# A helical minibinder on a response regulator receiver

The starting design is a 70-residue minibinder that lays two helices against a response regulator receiver from Methylobacteriaceae. All structures and binding effects here are computed, and none has been measured.

Target: MPVSALLNRRILVVEDDYFWADELRHGLEKAGAVVHGPVASVEAALDILDPAVAVDGAILDLGLRGARAYDVAERLIARRTPFVFVTGYDAGAIPEAYAAVPRFEKPVTFDTILRALSTLMPPA

Starting design: SPEERFERAVELYKGLLRARLRRARAPGSKKSAAESREEFARIARSVIGDLAARFGRPERAPRLVEEILQ

Backbone model:
């Protein structure tokens, strides 16, 4: 699947590794996406997910501390916004409730993440 | 293994750092080559230092940075 499916799509990025997040943003923008964030906290992500802000997809890093990271996932599910998990280097098991959500363990290439996300999004 | 994961992560971040340097040196940049290299060195030290620390291997960072800056 070509990543051109991301053209003009509004993608939320939640990631606390600022360098990795900024490089991911660059890759998304090169594919033509509009990036919301990157943000490094649950609170900031939930602020972006205000009902008035359009978000077409999301990349959610579970390296965020605590059970509150899943608050963002629940919000995305409630909005029917497709998303993928990216897990950190010491990530534990993802709860069974999220078994259907694609997940990738770092280190992972941006192409892999972007293709997975574009596959979840309806054609333009 | 933990060491294999660390080595793969290092290779990925080296690639990302080098791509960023290439972008900073692209035509139309306002920065001199010396300024771009100095900024790159600061970024590389910070990024690799943090990565190595996250893997519990902070002592590995100076040599890895040295290799990147060659």

The binder's L16, L17, I43 and V47 gather around F19, an aromatic residue on a target helix. The binder's Y13 and R54 reach the target's D17, while its R20 and R23 meet acidic residues on that same helix. To one side, its R5, L12 and F55 touch the target's Y89, E105 and P107. Each mutant below alters the binder and is compared with the best design so far, initially this one.

## The face of helix 1

Is the A9K, R20Q, R23Q, I43M mutant predicted to outperform the starting design? A9 grazes the target's Y89 and P107, R20 forms salt bridges with its D22 and E23, R23 pairs with its E23, and I43 rests on its F19. No, it underperforms badly and has no reliable pose. Glutamine cannot form salt bridges, a plausible cost, but no substitution can be blamed individually.

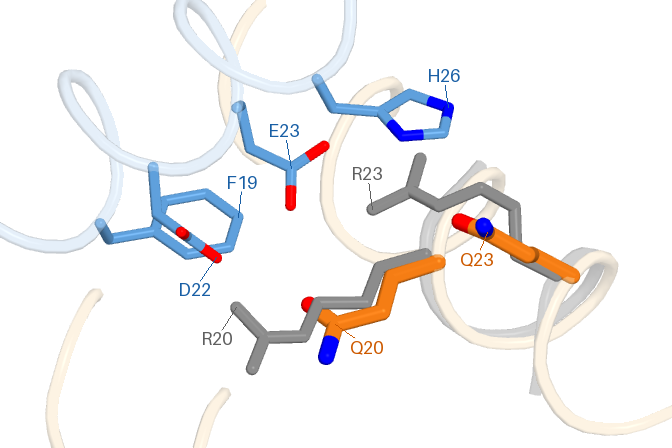
R20Q and R23Q on the earlier pose near target F19, D22, E23 and H26, with old side chains gray, new ones orange and target residues blue. Only one of the repeated predictions is pictured each time, with dashes for its possible hydrogen bonds; the text follows the consensus of the predictions, so the two can differ.

Should L12F, which replaces a leucine lying against the target's P107, bind better or worse? Far worse, by prediction, and its placement is uncertain. The rigid ring may be too bulky beside the proline.

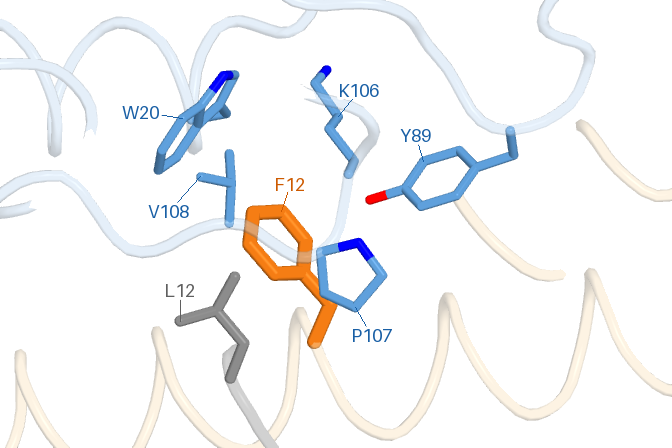
L12F with target W20, Y89, K106, P107 and V108.

Does Y13H help or hurt? Y13 hydrogen-bonds to the target's D17 and lies against its F19 and W20. It hurts predicted binding, and no dependable pose emerges. The shorter, more polar histidine probably cannot both reach the acid and cover the rings.

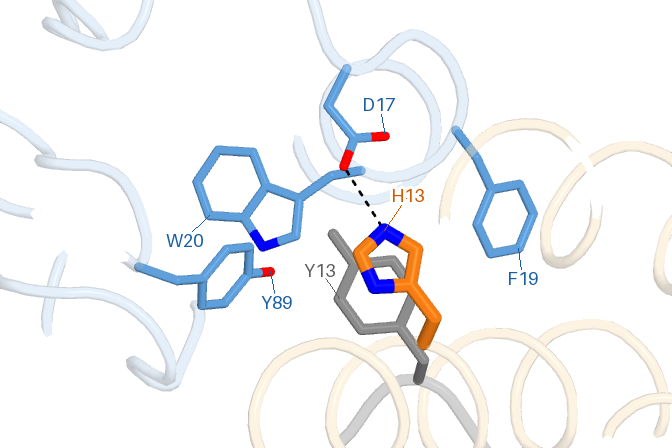
Y13H with target D17, F19, W20 and Y89.

## Around the target's F19

Does Y13P with L16Q, V47I and R54M outperform the best design so far? Y13, L16 and V47 all touch the target's F19, and R54 pairs with its D17. No, the mutant is predicted to fall far short, without settling into a clear pose. Proline may disrupt helix 1, and hydrophobic and charged contacts are put at risk together.

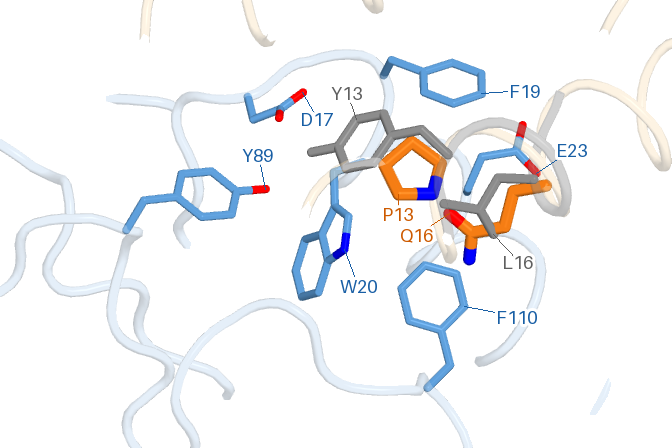
L16Q and Y13P on the earlier pose near target D17, F19, W20 and E23.

Would V47L, lengthening a helix 2 side chain that meets the target's F19, be a better or worse one to order? Much worse: predicted binding drops, and the pose is unresolved. There may be no room for an extra carbon.

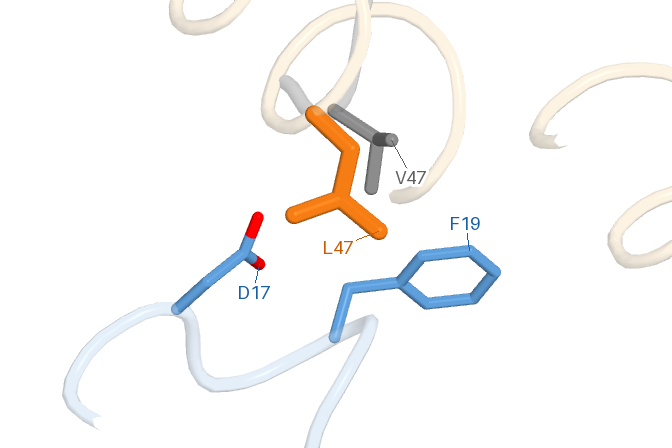
V47L on the earlier pose near target D17 and F19.

## The target's loops and strand

Does R5E help or hurt? R5 lies against the target's Y89, forms a salt bridge with its E105 and hydrogen-bonds to its K106 backbone. It hurts greatly in the prediction, leaving no trustworthy pose. Glutamate would face another acid, so repulsion is a likely cause.

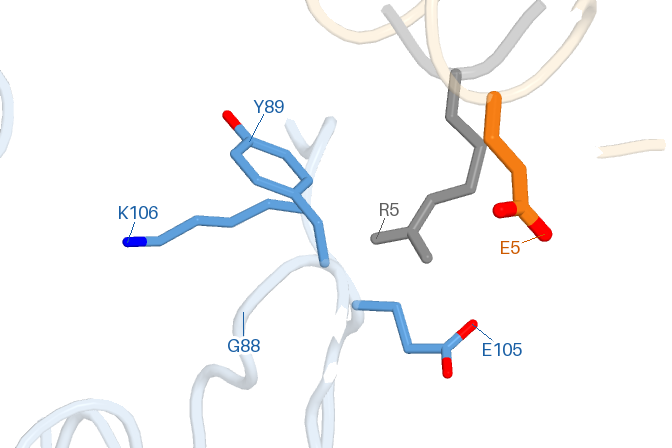
R5E with target G88, Y89, E105 and K106.

Can L12V, Y13H, R23L and F55G together outperform the best design so far? The original residues touch the target's P107, D17, E23 and Y89, respectively. No, the mutant is computed to underperform heavily and cannot be placed reliably. It includes the unfavorable Y13H, and the smaller side chains may leave further gaps.

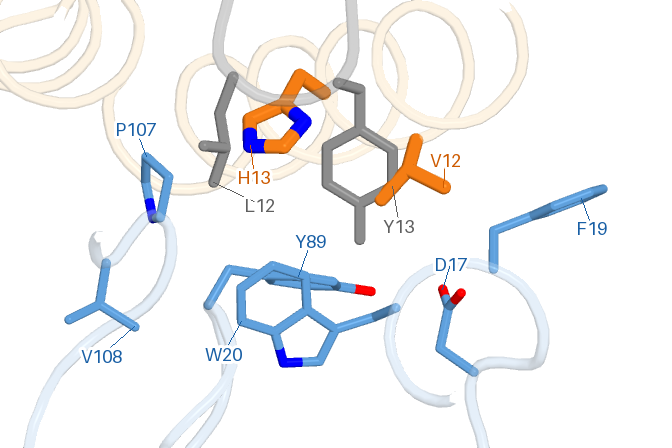
Y13H and L12V with target D17, F19, W20 and P107.

Is binding better or worse with L12Y, Y13H, R20L and R23K? L12 and Y13 cover the target's P107 and W20, and both arginines pair with its E23. Far worse, the prediction says, with no clear pose. Lysine keeps a charge, but leucine drops one and a ring again occupies position 12; their separate effects are unknown.

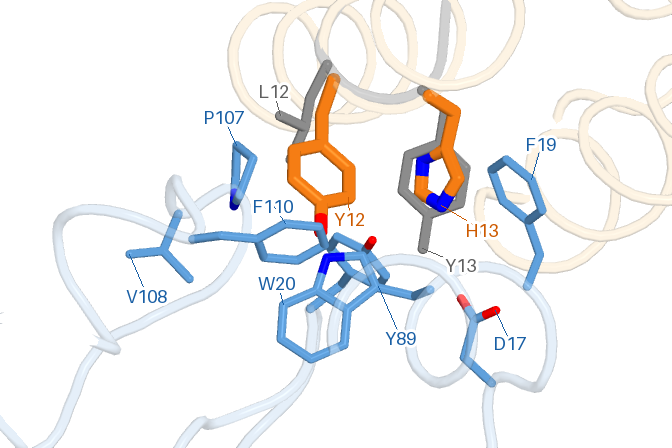
L12Y and Y13H on the earlier pose near target D17, F19, W20 and P107.

Does F55Y, adding a hydroxyl to the ring that rests on the target's Y89, help or hurt? It helps predicted binding greatly and is carried forward. Y55 keeps that contact, while the binder's R54 gains a hydrogen bond to the target's D16 backbone. Helix 2 may be seated more favorably, although the binder's D50 now sits near the like-charged target D17.

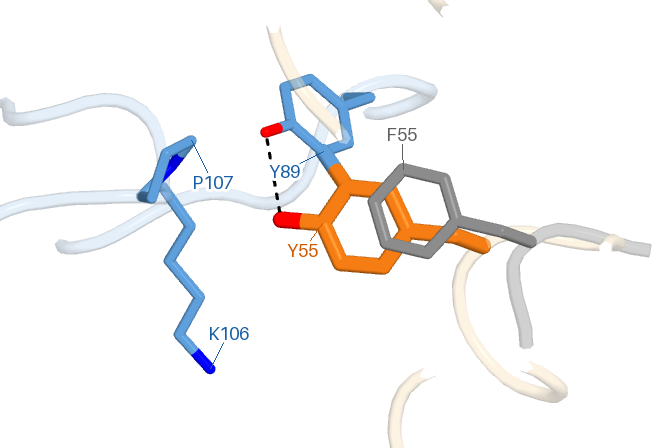
F55Y with target Y89, K106 and P107.

With Y55 in place, does L12F outperform the leucine that contacts the target's P107? No, it is again predicted to do far worse and has no firm pose. The same result in two backgrounds suggests that the ring fits poorly here.

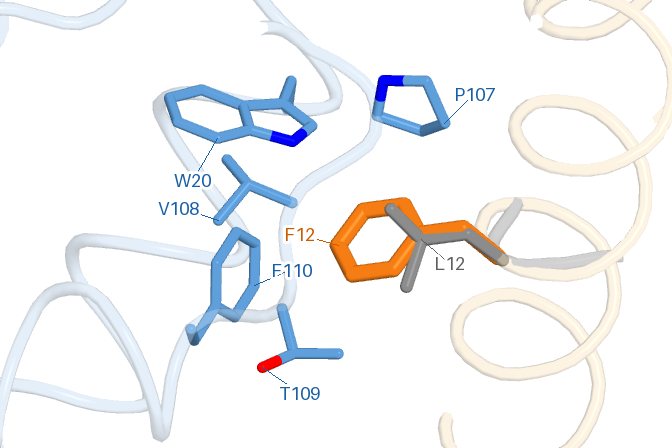
L12F on the earlier pose near target W20, P107, V108 and F110.

Would A9M, replacing an alanine that now sits against the target's P107, bind better or worse? Modelled binding drops sharply. The binder takes a different pose, with M9 on the target's F19 and E23. Methionine probably does not fit where alanine did.

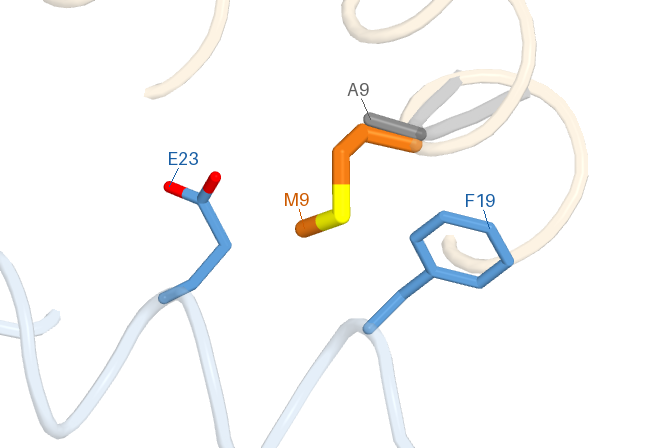
A9M with target F19 and E23, the old binder laid onto the new pose.

## Helix 2 and its surroundings

Does A44S help or hurt, given that A44 has no lasting contact with the target? It hurts the prediction severely. The pose changes, yet S44 makes no lasting contact either, so the contacts leave this result unexplained.

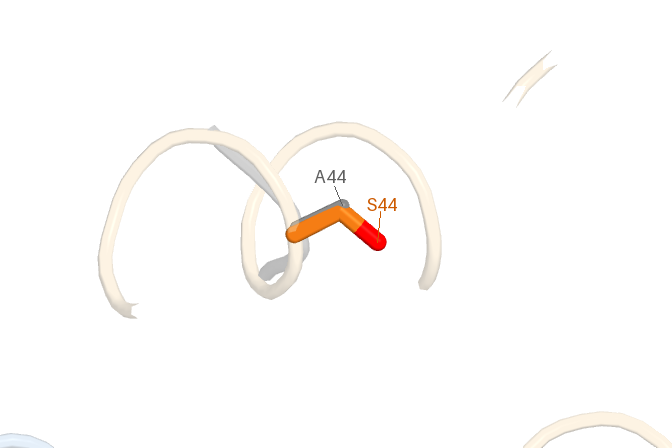
A44S, the old binder laid onto the new pose, with no target residue close enough to draw.

Does V47A, shortening the valine against the target's F19, outperform the best design so far? Yes, it is predicted to do better and is kept. A47 still touches the ring, and the close approach of the binder's D50 to the target's D17 disappears. Together with V47L, this suggests a tight space that suits a small side chain.

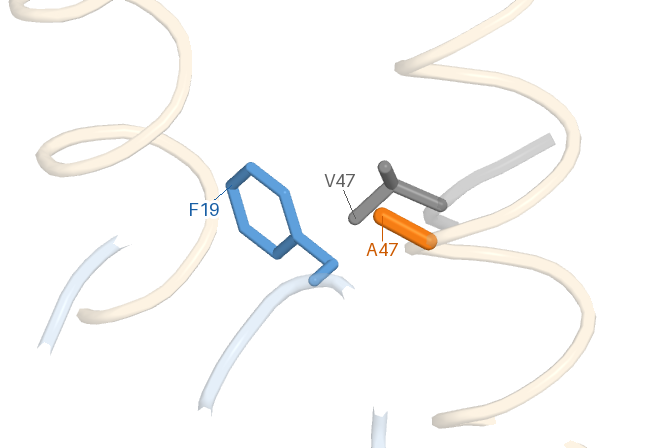
V47A with target F19.

Is a mutant combining A19E, S36A, I43V and A44S a better or worse choice? Of the original residues, only I43 steadily touches the target, at F19. Better: predicted binding improves, and all four substitutions are kept. V43 retains that contact, and the others still make none. Less bulk beside the ring may help, but credit cannot be assigned. A44S, harmful by itself earlier, is tolerated in this setting.

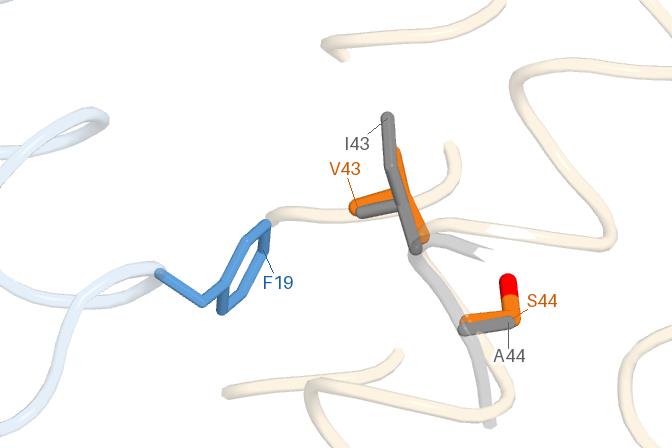
I43V and A44S with target F19.

## The arginines and their neighbors

Does R5V help or hurt, replacing the arginine that engages the target's Y89, E105 and K106? Neither: predicted binding is about the same, and R5 stays. V5 touches only Y89, so the salt bridge and hydrogen bond appear dispensable here. That fits the idea that R5E suffers from its negative charge.

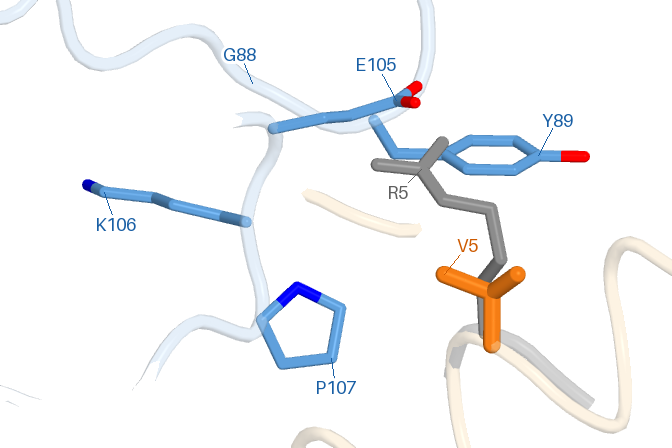
R5V with target Y89, E105, K106 and P107.

Does R23H outperform an arginine that pairs with the target's E23 and lies against its H26? No, it underperforms in the prediction. H23 makes no lasting contact, probably because it is shorter and mostly uncharged. The binder's L16 and R20 pick up the target's W20 and F19, but its L12, Y13 and L16 lose packing on the target's P107, W20 and F110, respectively.

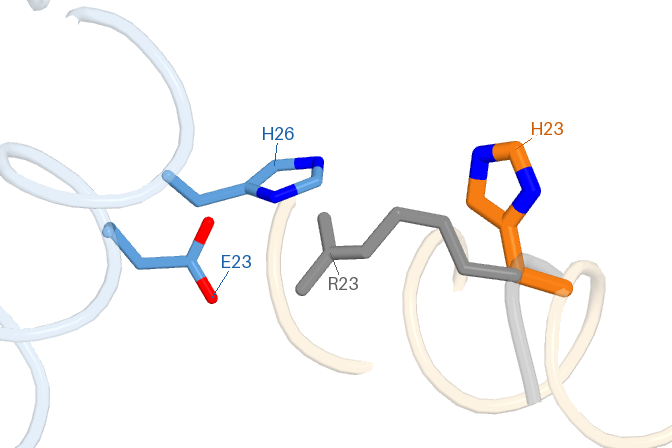
R23H with target E23 and H26.

Should R5H, L16F, R20A and R54Q together bind better or worse? R5 pairs with the target's E105, R20 with its D22 and E23, and R54 with its D16 and D17, while L16 touches its F19, E23 and F110. Far worse, as computed, with no credible pose. Lost charge pairing and crowding at position 16 could both contribute.

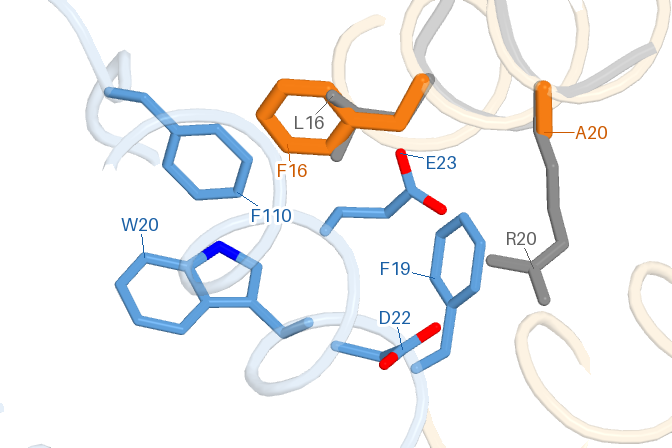
L16F and R20A on the earlier pose near target F19, D22, E23 and F110.

Does combining A9G, L12T, R20Q and R23L help or hurt? A9 and L12 cover the target's P107, and the arginines meet the acids on its helix. It hurts predicted binding greatly, and the pose is uncertain. The mutant may weaken both patches at once, and glycine tends to loosen a helix.

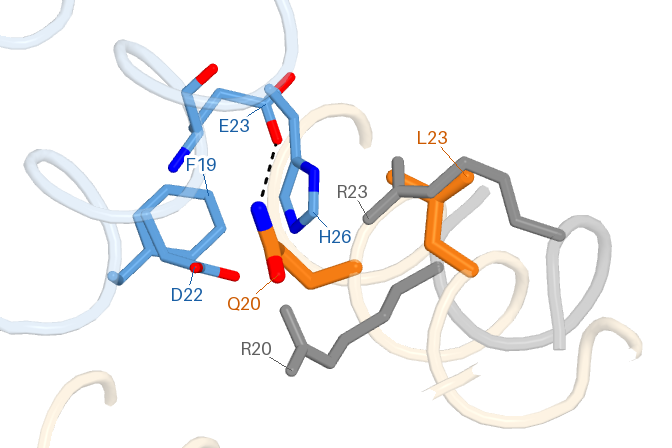
R20Q and R23L with target F19, D22, E23 and H26.

## What the target wants

The best design overall carries A19E, S36A, I43V, A44S, V47A and F55Y. It is predicted to bind far better than the start, with a confidently modelled interface.

Final design: SPEERFERAVELYKGLLRERLRRARAPGSKKSAAEAREEFARVSRSAIGDLAARYGRPERAPRLVEEILQ

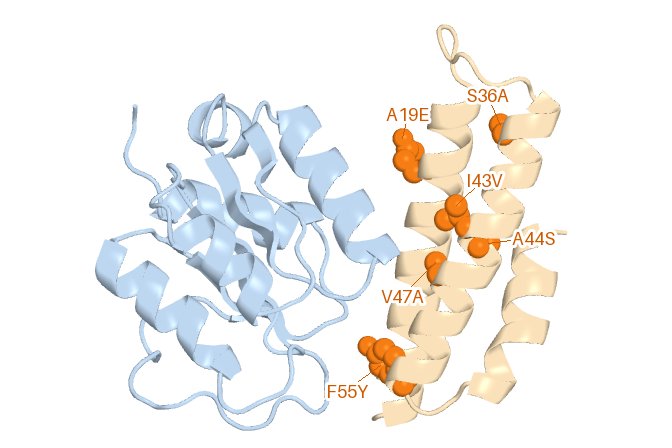
The final complex, with the target pale blue, the binder pale orange and side chains that differ from the start as orange spheres.

The predictions favor a close hydrophobic fit around the target's F19, supplied by the binder's L16, L17, V43 and a small A47. They favor tyrosine at binder position 13, reaching the target's D17, F19 and W20, and alanine and leucine at 9 and 12 against its P107. Tyrosine is preferred to phenylalanine at 55, although it is not among the final design's steady contacts.

The target's D16, D17, D22 and E23 appear to suit the binder's R54, R20 and R23, though of these arginines only R23 is tested alone. Binder position 5 accepts arginine or valine. The predictions argue against an acid at 5, histidine at 13 or 23, and extra bulk at 9, 12 or 47.